# Reviewing a minibinder for the enamine deaminase RidA

The target is RidA, an enzyme that deaminates reactive enamine intermediates. The binder is a 67-residue miniprotein.

Target sequence: MRRRRSQMPLERKEYPDIAPAGPTYSRAVKAGNMLFISGCTARGTPSQGKSMMEQLDVTLGRLVGVAAAEGAGPGNFAKLTCFVTSIADYQLDSQEQRALFAKHFQEQYPANSLIEISALAEPGLDVEIEAIVILD

Starting binder: GELRYLHVKVEGRTYVYIYDEEEEFEDFAEYVREEAREKPNFTPEFRKKFLEALEEALEEFKKELEQ

Predicted complex (target, then binder):
């Protein structure tokens, strides 16, 4: 007997205090024990238009904050995908970059991709990071 | 202070707000109401539904905090 598999319910979640989303996507989607966090940036914060490392700090903080709201810690991050407007600029401050990742992930680092792109959605944005978090 | 999380469910979405127990609850509640009233992405119809759901969620949340 063939039947359609029951579909795992998706929970679409918004975190207005942490990382407001735009109108055509969700800040996060929870599917079972997986949380998919859409790309966060420094948009709407004082760091928009500031250095790439200031933007990185805000962006990582938003991701960790969203995970914390779901009861997950830094060690629950399985994957990041990092989009930057200049890999050269990103790697110029390698000591600060490493310090920021250690600060936010407590040395429990996710899998990661670093990708250079020509632009992000608004002027002054230089870092965007999406994430997959495994919930306990 | 300890962080607690208010969940407001409207039309298949869950909106999560952070409450720090060092804040007065009524100050937090008014903050969330104002945020919803001013959100440019809410249509008037959705805003009405959101505010109705928000009041129910706030009442339940307050009971949970008092346990």
């Amino acid at each position: 007997m063939r039947r359609r598999r029951s579909q795992m319910p998706l929970e679409r979640k918004e975190y207005p205090d942490i990382a407001p989303a735009g109108p055509t996507y969700s800040r996060a989607v929870k599917a079972g024990n997986m949380l998919f966090i859409s790309g966060c940036t420094a948009r709407g914060t004082p760091s928009q238009g500031k250095s790439m490392m200031e933007q990185l700090d805000v962006t990582l903080g938003r991701l960790v904050g969203v995970a914390a709201a779901e009861g997950a810690g830094p060690g629950n991050f399985a994957k990041l995908t990092c989009f930057v407007t200049s890999i050269a600029d990103y790697q110029l401050d390698s000591q600060e970059q490493r310090a920021l990742f250690a600060k936010h992930f407590q040395e429990q680092y996710p899998a990661n991709s670093l990708i250079e792109i020509s632009a992000l959605a608004e002027p002054g944005l230089d870092v965007e990071i999406e994430a997959i978090v495994i919930l306990d | 202070g300890e962080l607690r999380y208010l969940h407001v469910k409207v039309e298949g979405r869950t909106y999560v707000y952070i409450y720090d127990e060092e804040e007065e609850f009524e100050d937090f509640a008014e903050y969330v109401r104002e945020e919803a009233r001013e959100k440019p992405n809410f249509t008037p119809e959705f805003r009405k539904k959101f505010l109705e759901a928000l009041e129910e969620a706030l009442e339940e949340f307050k009971k949970e905090l008092e346990q």

The site on RidA comprises a strand (R12 to E14), the loop residues that follow it (Y15 to I18, A21 to P23, Y25 and S26) and part of a helix (A68 to E70). The starting binder lays its second strand alongside the target strand, pairing through the backbones of binder T14 and V16. Binder Y5, on the first strand, rests against target A69, and binder Y31, on the first helix, reaches target D17.

All structures and binding changes here come from computation on predicted interfaces, not from measurement. Each design mutates the baseline, meaning the best binder so far, and is compared with it. Mutations always refer to the binder.

## Design 1: V16I + I18R

If we introduce V16I + I18R, the prediction is tighter binding. Both positions lie on the pairing strand. I16 keeps valine's backbone pairing with target E14 and its contact with target Y15, and also reaches target K13. R18 retains the backbone hydrogen bond to target D17 and the contact with target I18, but no longer lies against D17. Binder T14 loses touch with target K13, and binder Y31 loses its hydrogen bond to D17.

Isoleucine's extra reach is a plausible benefit, though the two mutations cannot be separated. Both enter the baseline.

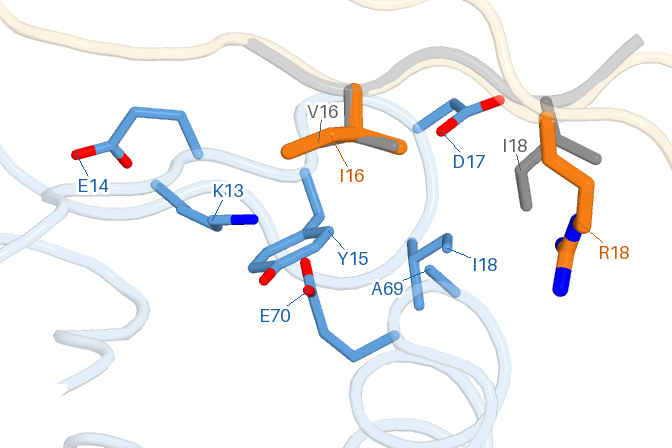
V16I + I18R near target K13, E14, Y15, D17 and I18, with old side chains in gray, new ones in orange and target residues in blue. Dashes in these pictures mark polar contacts in a single prediction; the text follows the consensus of the predictions, so the two can differ.

## Design 2: E35V

E35V appears to impair predicted binding. On the first helix, E35 only grazes target P16, and valine makes no lasting contact. Binder loop residue N41 also comes away from target P23, so the cost may be indirect: valine suits helices poorly and could shift the neighboring loop. E35 stays.

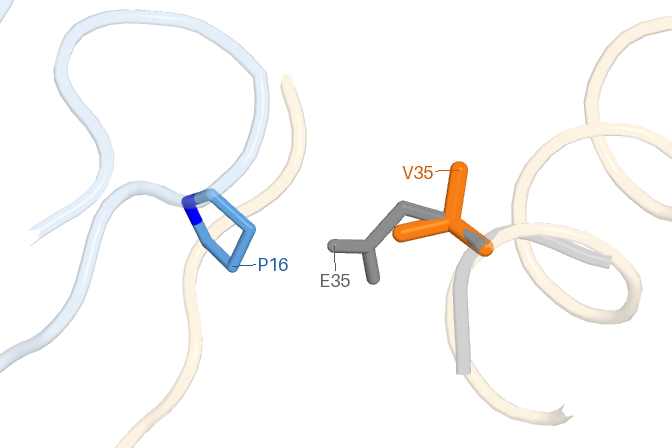
E35V beside target P16.

## Design 3: Y31R

The likely effect of Y31R is that predicted binding gets stronger. In the baseline, this helix tyrosine merely leans on target D17. Arginine forms a salt bridge with it, and binder Y17 gains contact with D17 too. A long, positively charged side chain seems a better partner for this carboxylate than an aromatic ring. R31 joins the baseline.

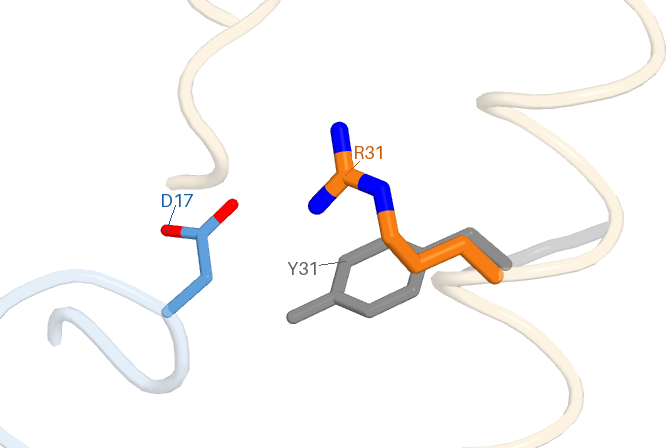
Y31R beside target D17.

## Design 4: Y5F + R18F

For the Y5F + R18F variant, modelled binding probably deteriorates sharply. In the baseline, binder Y5 touches target A69, while R18 bonds through its backbone to target D17 and sits against target I18. With both phenylalanines, the binder cannot be placed reliably, leaving no contacts to interpret. This pair alone cannot show which mutation is responsible, and neither is kept.

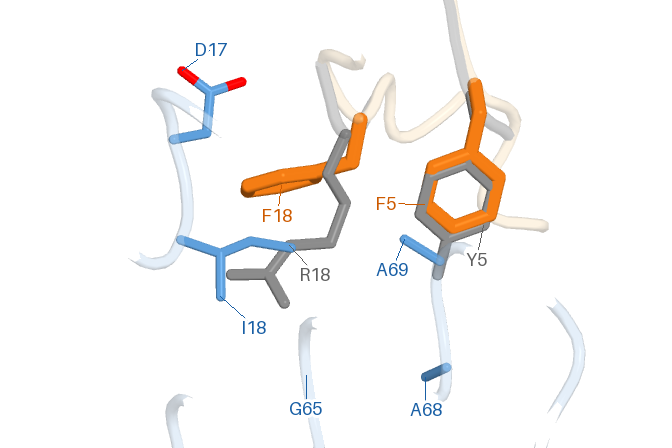
Y5F + R18F with target D17, I18, G65, A68 and A69.

## Design 5: Y5F

The binder with Y5F alone is expected to bind less avidly than the baseline. Phenylalanine meets target A69 just as tyrosine does, so the contacts do not explain why removing the hydroxyl matters. The loss is smaller than in design 4, suggesting that R18F adds harm there, at least alongside F5. Y5 stays.

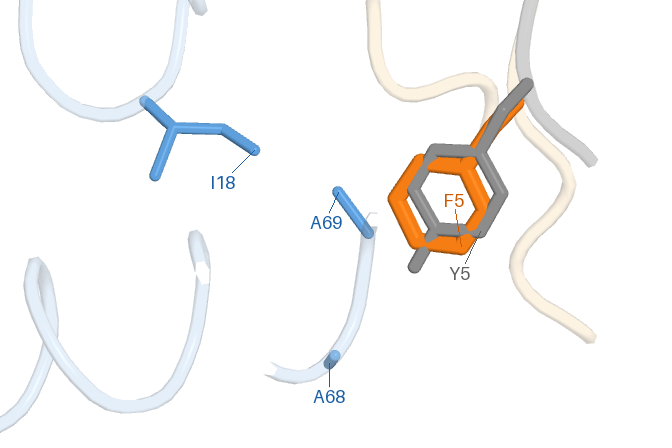
Y5F with target I18, A68 and A69.

## Design 6: Y15T + E35T

The predicted outcome of Y15T + E35T is a loss of binding. On the pairing strand, T15 keeps the tyrosine's contact with target E14 and adds target P16, while T35 gives up the glutamate's faint touch on P16. Binder T14 regains target K13. However, binder R13 loses its salt bridge to target E14 and its hydrogen bond to target S26, and binder Y17 leaves target D17.

These lost interactions may outweigh the new ones, though neither mutation can be singled out. The baseline is unchanged.

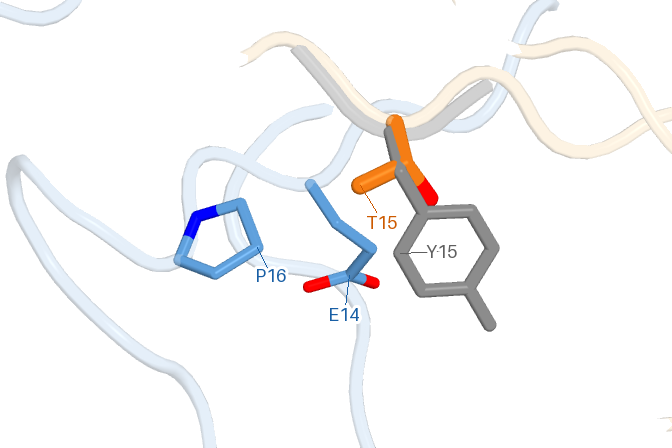
The Y15T mutation with target E14 and P16.

## Design 7: Y5P

If we introduce Y5P, the model predicts far looser binding. Tyrosine contacts target A69, whereas the proline variant has no dependable placement on RidA. Proline lacks a backbone NH and restricts backbone geometry, so it may disrupt the binder's first strand as well as removing the aromatic ring. It is not kept.

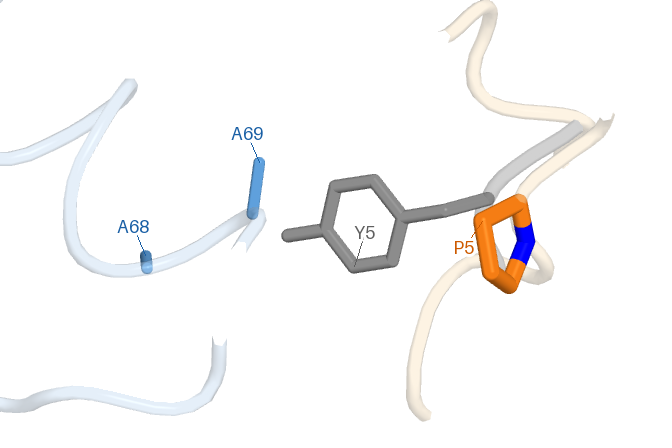
Y5P near target A68 and A69.

## Design 8: R18V + K39N

R18V + K39N appears to improve predicted binding. V18 preserves both the backbone hydrogen bond to target D17 and the contact with target I18, so neither needs arginine's charge. In the binder loop, K39 only brushes target P16, and N39 has no persistent contact. Nearby, binder N41 gains a hydrogen bond to the backbone of target A21.

Valine may suit the strand and its hydrophobic neighbor, or N39 may help position the loop. The pair does not distinguish these explanations, and both mutations enter the baseline.

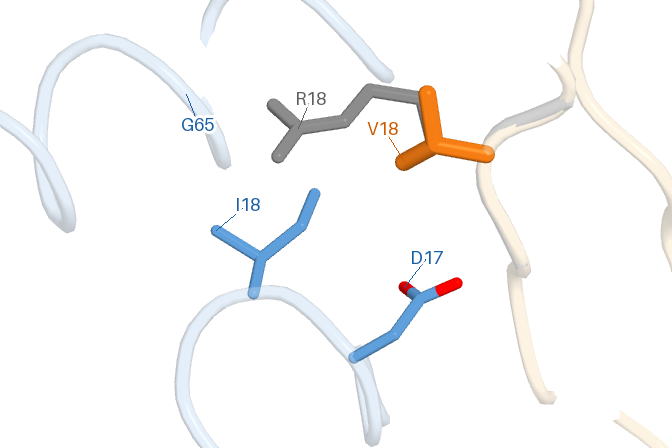
The R18V mutation with target D17, I18 and G65.

## Design 9: K9E

The likely effect of K9E is that modelled binding gets neither stronger nor weaker. Neither lysine nor glutamate at this first-strand position engages RidA consistently, which probably explains why reversing the charge matters so little. The baseline keeps K9.

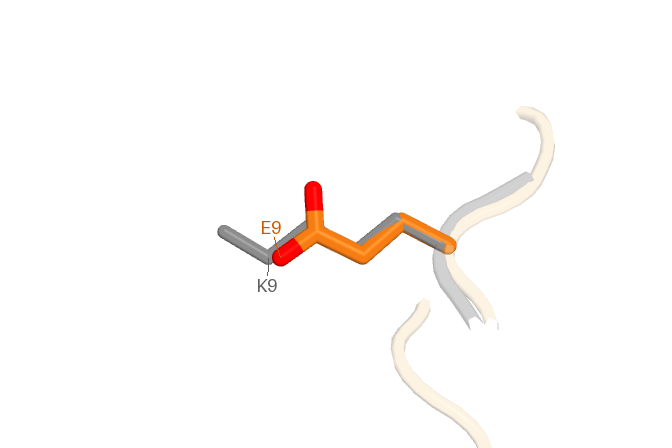
K9E, with no target residue close enough to be drawn.

## Design 10: Y5M + Y17E

For the Y5M + Y17E variant, predicted binding deteriorates greatly. The baseline's Y5 touches target A69, and its Y17 covers target P16 and D17. Without these rings, no trustworthy binding arrangement emerges. Glutamate could be repelled by D17, and methionine may be a poor substitute against the target helix, but their separate effects are unknown. Both tyrosines stay.

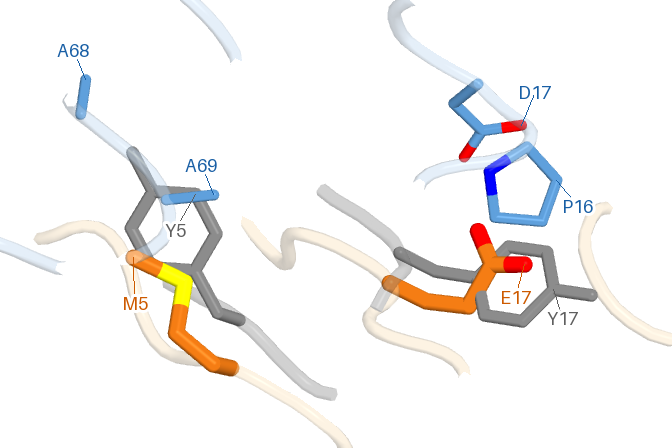
Y5M + Y17E with target P16, D17, A68 and A69.

## Design 11: R13K + N41R

The binder with R13K + N41R is predicted to bind less avidly than the baseline. On the pairing strand, lysine keeps arginine's salt bridge to target E14, touches target R12 and hydrogen-bonds to target S26. In the loop, R41 trades asparagine's hydrogen bond to the target A21 backbone for one to target G22. It lies against G22 and target P23 and forms its own salt bridge with E14.

The richer contacts do not account for the loss. The A21 bond may be hard to replace, or the two flexible cations may compete for E14. Neither mutation is kept.

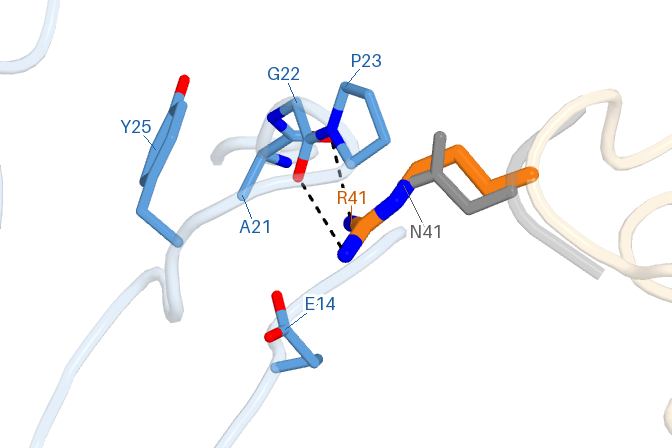
The N41R mutation with target E14, A21, G22, P23 and Y25.

## Design 12: I16A + R31K

The computed outcome of I16A + R31K is a large loss of binding. A16 still pairs with the target E14 backbone and touches target Y15, but no longer reaches target K13. K31 keeps a positive charge yet fails to hold arginine's salt bridge to target D17. Binder Y5 picks up target A68, evidently without compensating.

Thinner packing along the strand and the missing salt bridge could both contribute. I16 and R31 stay.

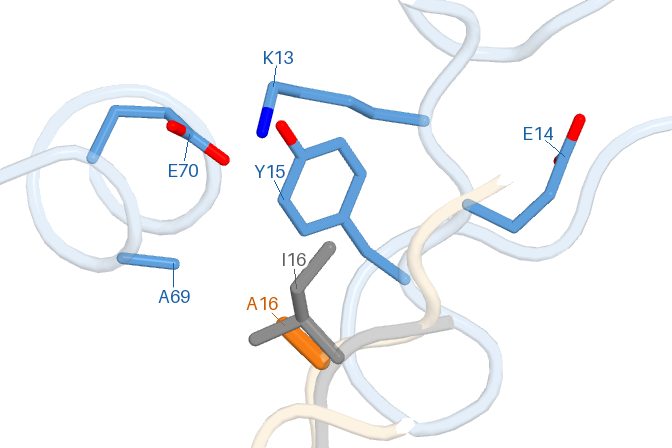
The I16A mutation with target K13, E14, Y15, A69 and E70.

## Design 13: N41L

If we introduce N41L, we can expect looser binding. Leucine maintains the contact with target P23 but loses the hydrogen bond to the target A21 backbone. It resembles asparagine in size while lacking the polar amide, which suggests that this bond matters. R41 in design 11 lacks the same bond. N41 stays.

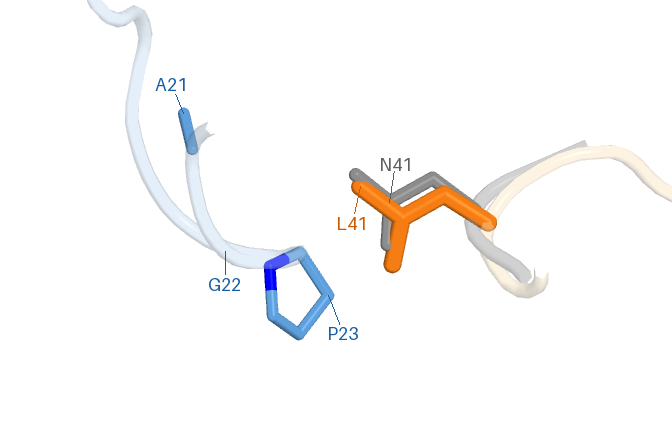
N41L with target A21, G22 and P23.

## Design 14: R13Q + Y17I

R13Q + Y17I appears to impair modelled binding severely. Neutral glutamine gives up arginine's salt bridge to target E14 and only skims target R12 and E14. Isoleucine makes just glancing contact with target P16 and D17, where tyrosine lies firmly. The pairing strand thus loosens its hold at both ends, and either change could drive the loss. The baseline is unchanged.

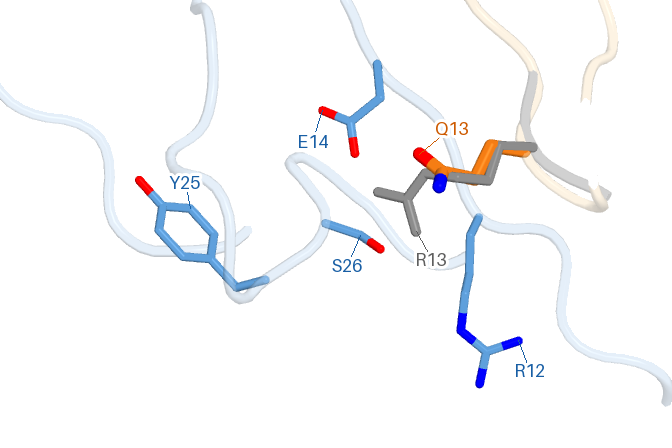
The R13Q mutation with target R12, E14, Y25 and S26.

## Design 15: Y17W + E35D

The likely effect of Y17W + E35D is that predicted binding stays about the same. Tryptophan covers target P16 and D17 as tyrosine does, consistent with a flat aromatic face suiting the proline ring. D35 loses the glutamate's marginal contact with P16 but keeps its charge. Both substitutions seem tolerated, although opposing effects could cancel. Neither is carried forward.

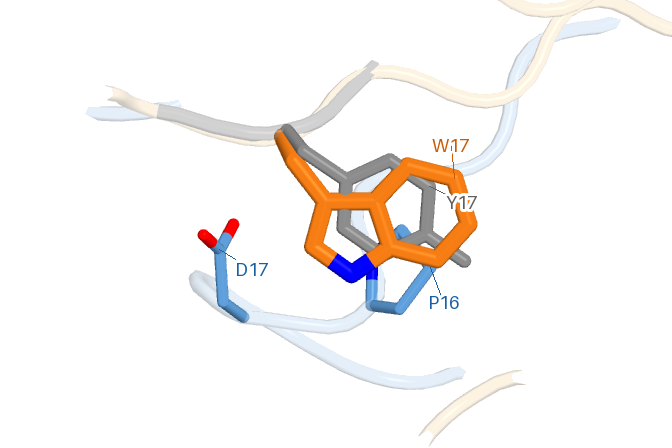
The Y17W mutation with target P16 and D17.

## Design 16: Y17I + E35V

For the Y17I + E35V variant, computed binding deteriorates steeply. Isoleucine again scarcely reaches target P16 and D17, V35 loses its slight contact with P16, and binder N41 loses its hydrogen bond to target A21.

E35V is already unfavorable alone on an earlier baseline. The larger loss here, together with design 14, points toward a cost for removing the ring at binder position 17, though Y17I is never tested alone. Neither mutation is kept.

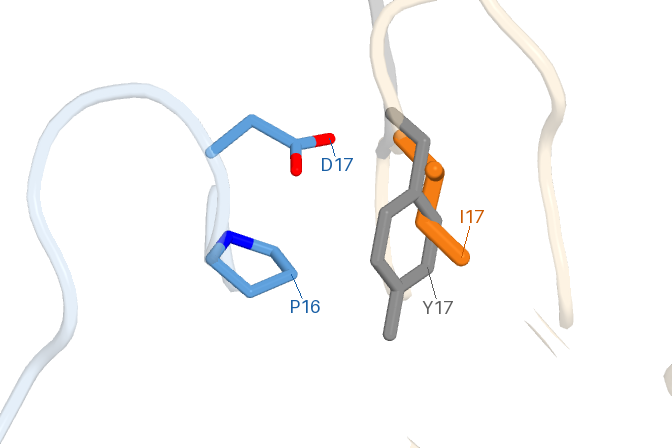
The Y17I mutation with target P16 and D17.

## The resulting binder

The best overall is design 8, which carries V16I, I18V, Y31R and K39N relative to the start. It is predicted to bind far better than the starting binder, with a confidently modelled interface.

Final binder: GELRYLHVKVEGRTYIYVYDEEEEFEDFAERVREEARENPNFTPEFRKKFLEALEEALEEFKKELEQ

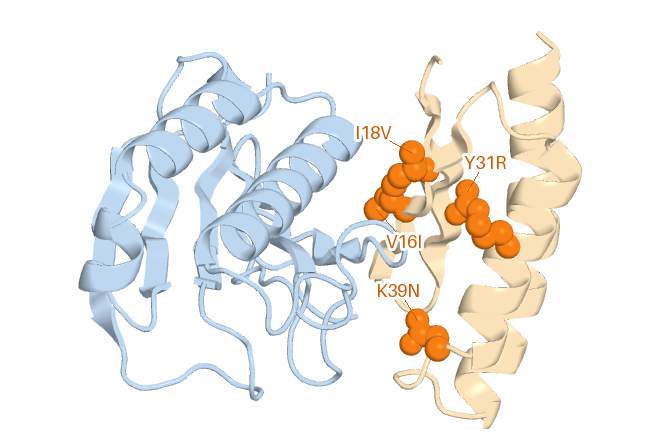
The final complex, with RidA in pale blue, the binder in pale orange and side chains that differ from the start as orange spheres.

## What RidA wants from a binder

The predictions favor a binder strand paired with target R12 and E14 through the backbones of binder T14 and I16, extended by a backbone bond from binder V18 to target D17. Along it, they favor branched hydrophobic side chains at positions 16 and 18, tyrosine at 15 beside target E14, and an aromatic at 17 over target P16 and D17. These preferences come from paired mutations, so they are provisional.

The target's acidic residues appear best met by arginines: binder R13 for target E14 and, with more direct evidence, binder R31 for target D17. Designs with lysine at either position fare worse, though each has a second mutation. At the edges, the predictions favor binder Y5 against target A69 and binder N41 bonded to the target A21 backbone, supported by N39 or at least compatible with it.

The predictions argue against replacing binder Y5, even with phenylalanine, and especially with proline. They also disfavor leucine at binder position 41 and valine at 35. More tentatively, they warn against a non-aromatic residue at 17, alanine at 16, phenylalanine at 18 and loss of the positive charge at 13.